The target is a bacterial protein containing a glycoside hydrolase family 19 catalytic domain.

Target sequence: MAFPPPSTFHHLDDTMITAEKLLKFAPNIKDAAAHAAALEAARKESTVDNVRRLCAFLGQISVETGGLTLMEENMNYRNPERLDALFSKVKGIEDAKALIAKGPQAIANRVYGGRADLGNGDEASGDGWKYRGSGYKQLTGRYNYREMGKLIGLDLENNPDWVRVNPTAAKVAFAFWDAKKCSPLADAGDIEAVTERVNGPAKLALAERRAATDRALDIWST

Starting minibinder: MSEIEKVVKAYLEGDRKKARLLYAKYIIANGISETTDVEVNYEGHLYAIFLKIHAEEVGAYRID

Predicted structure:
Amino acid sequence: MAFPPPSTFHHLDDTMITAEKLLKFAPNIKDAAAHAAALEAARKESTVDNVRRLCAFLGQISVETGGLTLMEENMNYRNPERLDALFSKVKGIEDAKALIAKGPQAIANRVYGGRADLGNGDEASGDGWKYRGSGYKQLTGRYNYREMGKLIGLDLENNPDWVRVNPTAAKVAFAFWDAKKCSPLADAGDIEAVTERVNGPAKLALAERRAATDRALDIWST
Amino acid sequence: MSEIEKVVKAYLEGDRKKARLLYAKYIIANGISETTDVEVNYEGHLYAIFLKIHAEEVGAYRID
């Protein structure tokens, strides 16, 4: 390496993600101190070493987690019309009612079971529930749990519950960000391109991700 | 045909990927929150359109 990037040297007291700032950013967060500690520890191991990168990152995970209030996908559907309309594997209103009566585990296994693009086994395998959207990144699917596990050196495929709790949740989020090469895009201010890397071609919630990024910039730009 | 009617059309034809992309484009262009259902008249019926970000799915169903 010819020379380190300007931001690779860390002072012992050079903390970017504090409980105070995180609570301002995510006012409904439960246990801002625990989240801030886990996120800051993982950030220090990542390419997210400046305010622009951090705020773009926070803008993404804020939308993914409903303002850092949700560390696992909510599969507790109550309205059969909405459940049936949302998922093609739900086969009409009576099927939706029966699934709702069984609960969120049954729903997850129905809608995510047999998804070859996720690497899940069939409905009976239980993979839909095991590998539901989890953590700050909302990592979903057996394949993605396995590949992220290889990337960070943890057996997430056989320990999927780790993805929903810190410190692993934070490690996954920053490792995903780095693997998707989001930091150069954040440097360019290209939130649309970052969103495409995180969410895919649909770029869902782009307006919300821009707004969250701007809100983070207001808080972290001192 | 309006842009929002194209979402319902794609959804009813079973083209869920097209419906997701068209709806994402629509809500961006119109500044609509993803937590807000959009109501639209399509072929004489009122539909609710909504999104689940984590599943990357759009749903539409008749409400009249």

All structures here are predictions, and every statement about binding rests on a computed assessment of their interfaces, not on measurement.

Problem: What does I53H, in a binder loop, do to the starting design, our first baseline?

Solution: Predicted binding is reduced. The binder's Ile53 grazes several target residues, including Val63 and Leu204. With histidine, the binder cannot be placed reliably, so its contacts are unknown, but a polar ring may suit these nonpolar neighbors poorly.

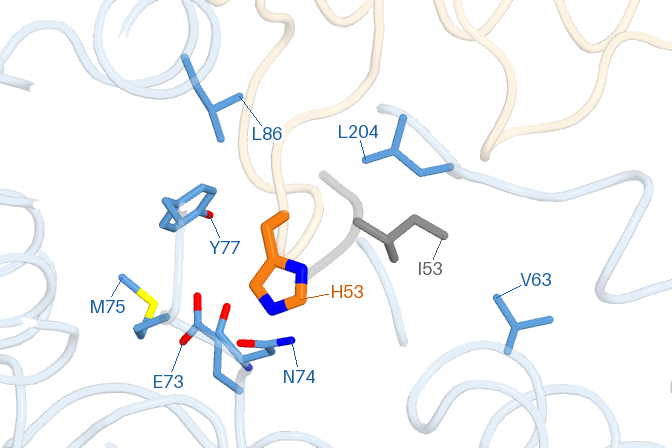
I53H overlaid on the baseline pose near target Val63 and Leu204, with the old side chain gray, the new one orange and target residues blue. The close-ups each come from a single predicted structure, whose polar contacts are dashed; the description keeps to bonds found in a majority of the models.

Problem: How does the neighboring loop mutation H54Y fare?

Solution: It is computed to be unfavorable. The binder's His54 hydrogen-bonds to the backbone of target Glu64 and rests against Glu73 and Gln138. The variant has no dependable pose; tyrosine may be too long to reproduce that hydrogen bond.

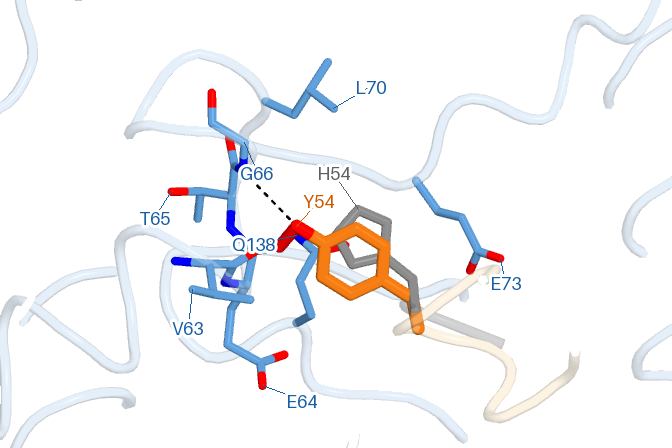
H54Y with target Glu64, Glu73 and Gln138.

Problem: What happens when G59S adds a small side chain to the binder's third strand?

Solution: The variant is expected to be a weaker binder. Gly59 only brushes target Ala85 and Leu86, and the serine version's placement is uncertain. Space may be tight, though such faint contacts do not establish a cause.

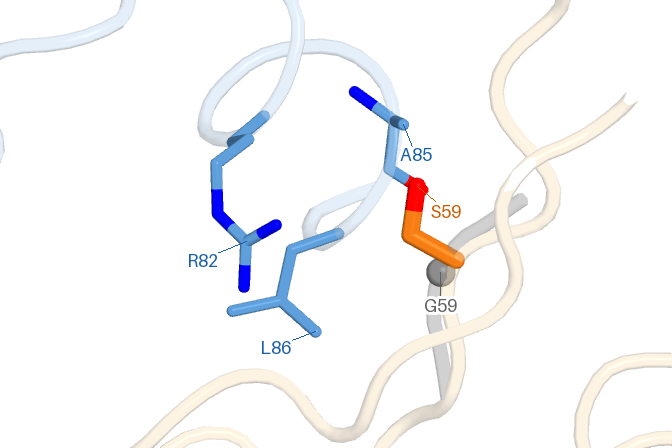
G59S overlaid on the baseline pose near target Ala85 and Leu86.

Problem: What is the effect of R16Y in the binder's second helix?

Solution: Predicted binding is reduced. Arg16 donates a hydrogen bond to the backbone of target Leu86. No trustworthy complex emerges with tyrosine, whose rigid ring may not reach where flexible arginine does.

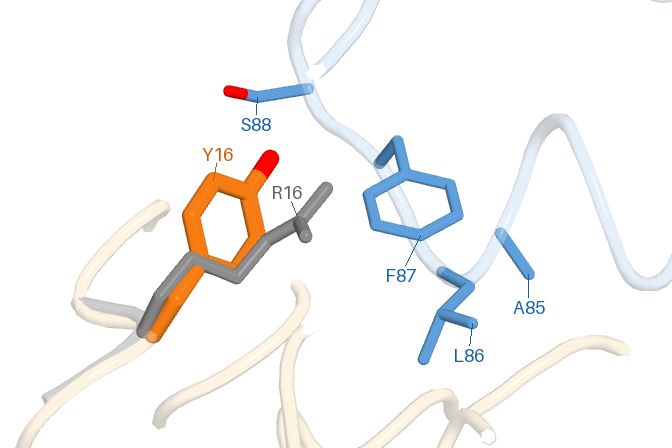
R16Y overlaid on the baseline pose near target Leu86 and Ser88.

Problem: Back in the binder's loop, how does H54D compare with the baseline?

Solution: This mutation is computed to be unfavorable. Its pose is unresolved, but aspartate would bring a negative charge to where His54 meets target Glu64 and Glu73. Together with H54Y, this suggests that histidine's particular size and hydrogen bonding suit the site.

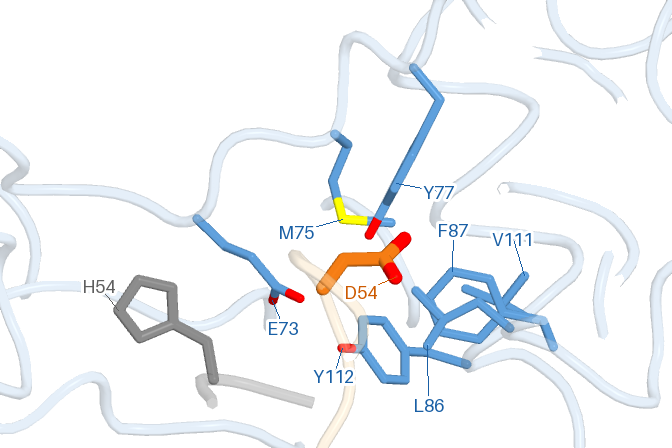
H54D overlaid on the baseline pose near target Glu73, Tyr77 and Tyr112.

Problem: What follows when I28E puts an acidic residue in the second helix?

Solution: Predicted binding is greatly improved, and I28E joins the baseline. The binder's Ile28 lies against target Leu206, whereas Glu28 reaches both Leu206 and Ala207. Elsewhere, binder Glu34 gains packing with target Glu208, and binder Glu57 loses it with target Phe87. Glutamate plausibly preserves nonpolar contact through its stem while offering a charged tip to the start of a target helix, where negative charge is often welcome.

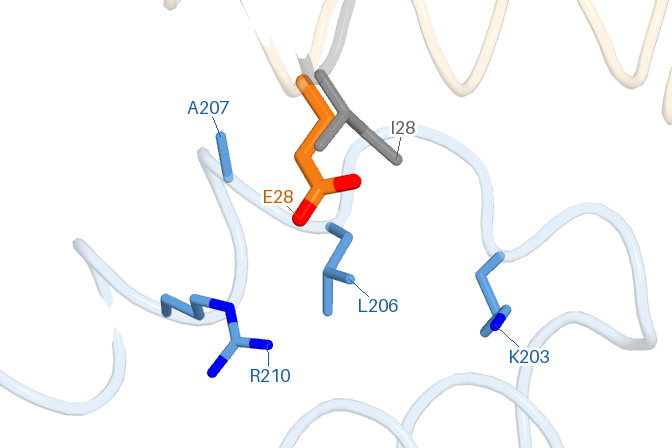
I28E with target Leu206, Ala207 and Arg210.

Problem: How does the design respond to E56Q in the third strand?

Solution: A stronger binder is expected, so the mutation is carried forward. Both Glu56 and Gln56 only skim target Asn199 and Leu204, leaving the gain unexplained by contacts in this round. One possibility is that a neutral amide costs less to shield from water than a carboxylate.

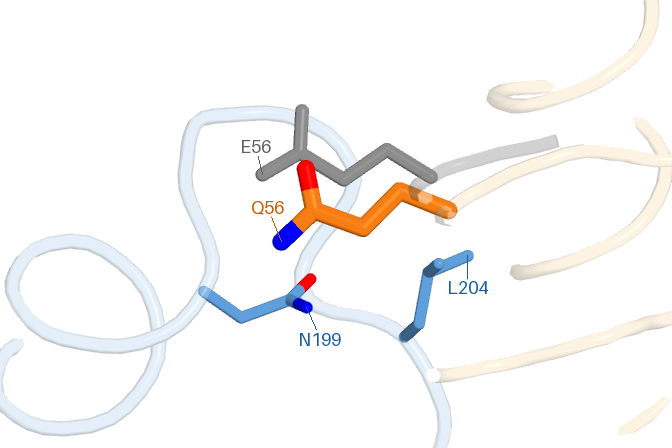
E56Q with target Asn199 and Leu204.

Problem: What does A60P do farther along that strand?

Solution: It is computed to be strongly unfavorable. Alanine and proline alike hardly reach target Ala85, but binder Phe50 loses its packing there. New contacts also appear: binder Arg16 meets target Ser88, while binder His54 and Gln56 hydrogen-bond to target Gln138 and the Asn199 backbone, respectively. Proline lacks a backbone NH and may strain the strand enough to outweigh these additions.

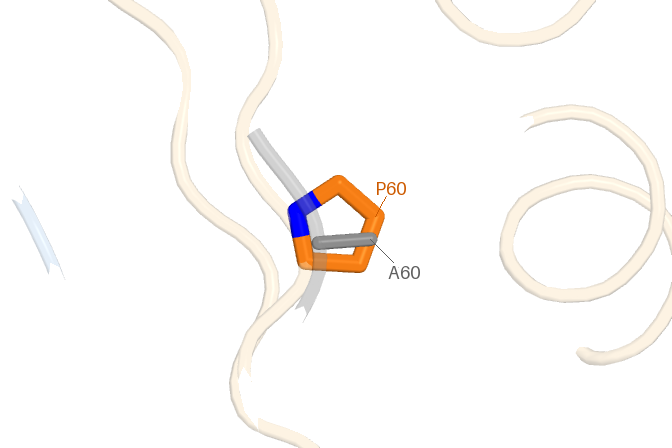
A60P, with no target residue close enough to be drawn.

Problem: V58T keeps a branched shape in the same strand and introduces a hydroxyl; what is the result?

Solution: Predicted binding is sharply reduced. The binder's Val58 lightly touches target Ala85 and Leu86, and Thr58 retains only the touch on Leu86. Meanwhile, binder Arg16 and Arg20 gain contact with target Ser88 and Ala202, respectively, and binder Lys52 hydrogen-bonds to the target's Asn74 backbone. These changes do not explain so large a loss; valine may matter for supporting the strand.

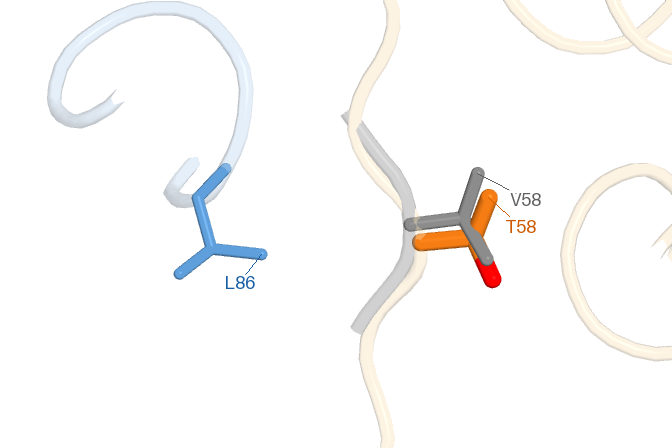
V58T with target Leu86.

Problem: How does lengthening a second-helix side chain with A24M turn out?

Solution: The variant is expected to be a much weaker binder. Ala24 sits just within reach of target Ala202 and Leu204. With methionine there is no reliable binding arrangement, perhaps because its bulk holds the helix away from this target loop.

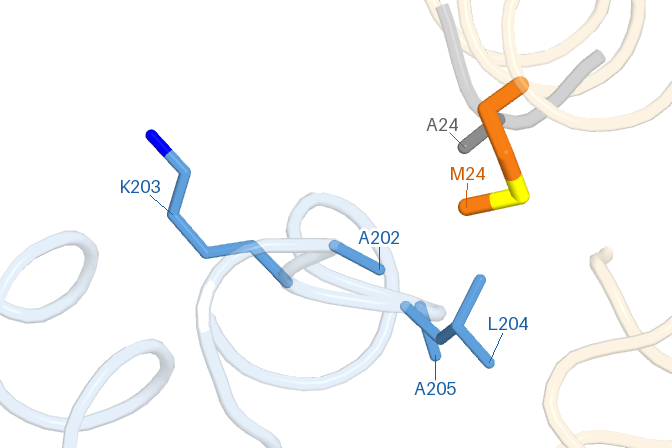
A24M with target Ala202 and Leu204.

Problem: What comes of E57P in the third strand?

Solution: Predicted binding is greatly reduced. The binder's Glu57 leans on target Leu86, and the proline variant cannot be positioned with confidence. Proline could both remove that contact and distort the strand.

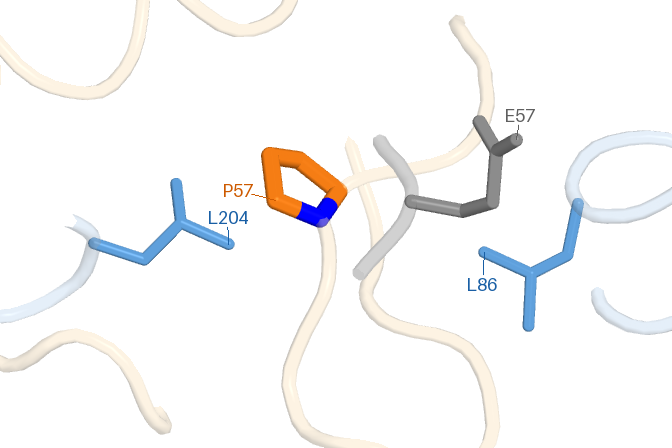
E57P overlaid on the baseline pose near target Leu86 and Leu204.

Problem: What happens when L21D trades a nonpolar residue for a short acidic one in the second helix?

Solution: The mutation is computed to be favorable and enters the baseline. The binder's Leu21 packs against target Ala202, which Asp21 scarcely touches. However, binder Arg20 now settles against target Ala202 and Leu204, and binder Arg16 against target Ser88. The benefit may therefore be indirect, with aspartate making room for Arg20 or helping to orient it.

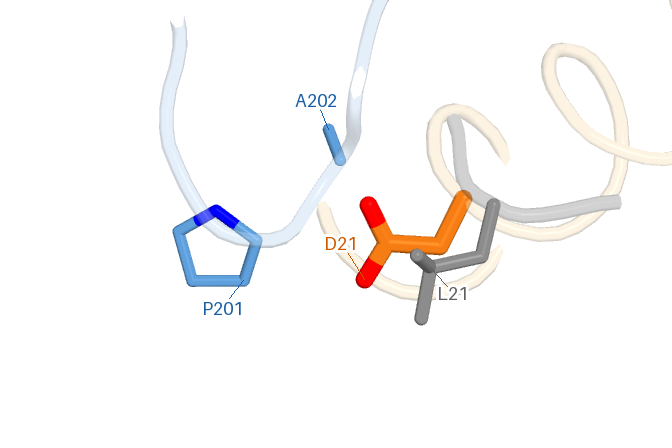
L21D with target Pro201 and Ala202.

Problem: How does E28V, in the same helix, compare with this baseline?

Solution: Predicted binding is reduced. By this round, the binder's Glu28 contacts target Leu206 and Ala207, hydrogen-bonds to the Ala207 backbone and forms a salt bridge with Arg210. Val28 makes no lasting contact. Since isoleucine also trails glutamate, the site seems to reward reach and a charged tip over branched nonpolar bulk.

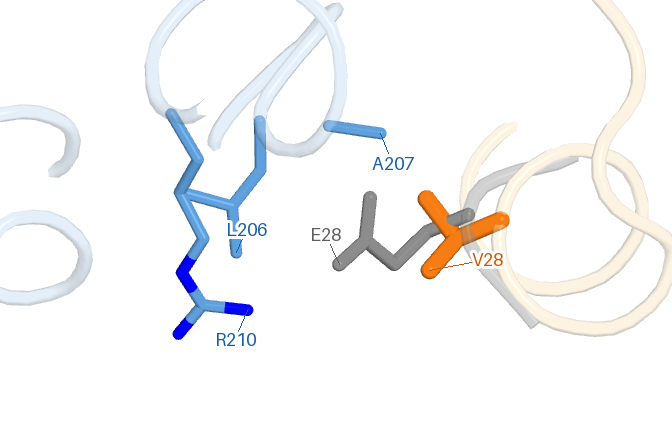
E28V with target Leu206, Ala207 and Arg210.

Problem: What does an aromatic ring do in the third strand, with V58Y?

Solution: A far weaker binder is expected. Val58 has only glancing contact with target Ala85 and Leu86, and the tyrosine variant's pose is uncertain. Both threonine and tyrosine fare badly, suggesting a need for a compact, fully nonpolar residue, possibly for the binder's own fold.

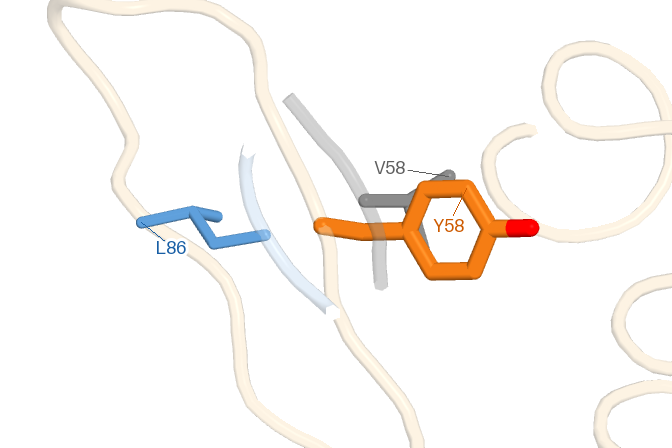
V58Y with target Leu86.

Problem: What is the effect of I53L in the binder's loop?

Solution: Predicted binding is essentially unchanged, and the baseline keeps isoleucine. Ile53 now nestles against target Val63 and Leu204, and Leu53 does the same, although binder Glu28 loses its salt bridge to target Arg210. Set beside I53H, this suggests that aliphatic character matters more than exact branching.

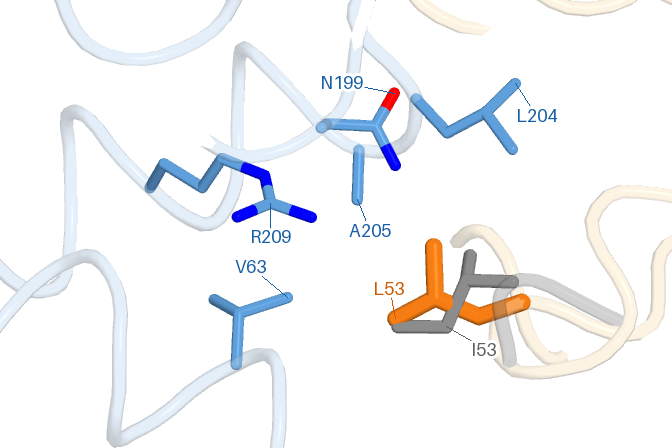
I53L with target Val63 and Leu204.

Problem: How does reversing a second-helix charge with R20E affect the design?

Solution: It is computed to be highly unfavorable. The binder's Arg20 lies along target Ala202 and Leu204, while the glutamate variant yields no convincing pose. The shorter side chain may lose that packing, and its charge may repel the binder's adjacent Asp21.

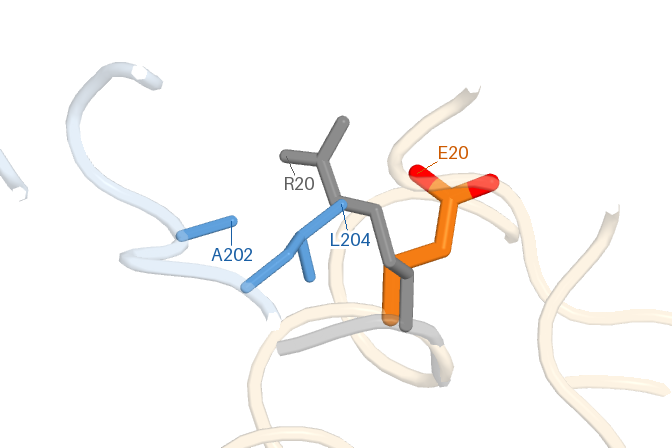
R20E overlaid on the baseline pose near target Ala202 and Leu204.

The best design overall combines I28E, E56Q and L21D, has a confidently modelled interface, and is expected to be a much stronger binder than the start.

Final sequence: MSEIEKVVKAYLEGDRKKARDLYAKYIEANGISETTDVEVNYEGHLYAIFLKIHAQEVGAYRID

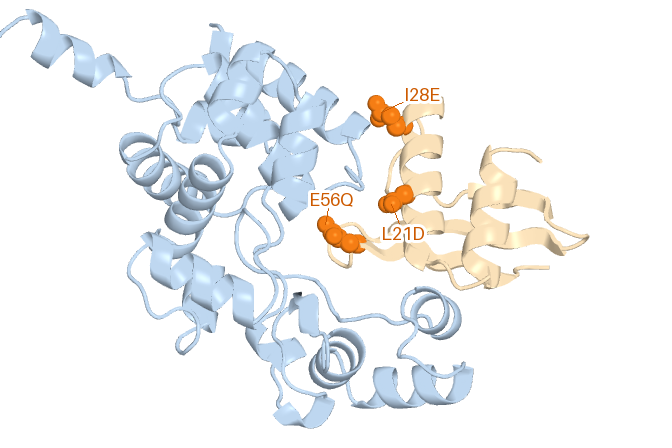
The whole final complex, with the target pale blue, the binder pale orange and the side chains changed by L21D, I28E and E56Q as orange spheres.

Against this target, the predictions favor a glutamate at binder position 28, able to reach the target's Ala207 backbone and Arg210. In the same binder helix, they favor Arg16 for hydrogen bonds to the target backbone at Ala85 and Leu86, Arg20 against target Ala202 and Leu204, aspartate at 21 and a small residue at 24. The binder's loop does best with isoleucine or leucine at 53, facing target Val63 and Leu204, and histidine at 54, bonded to the target's Glu64 backbone. Neutral Gln56 is preferred to glutamate, and in the final model it hydrogen-bonds to the backbone of target Asn199.

The binder's aromatic Tyr11, Phe50 and Tyr61 gather around target Ala85, and its Asp37 pairs with target Arg82, though no round tests these positions. The predictions disfavor branched nonpolar residues at binder position 28, bulk at 24, negative charge at 20 or 54, and the rings tried at 16 and 53. They also favor leaving Val58 and Gly59 in place and keeping proline out of positions 57 and 60, even where that strand scarcely meets the target.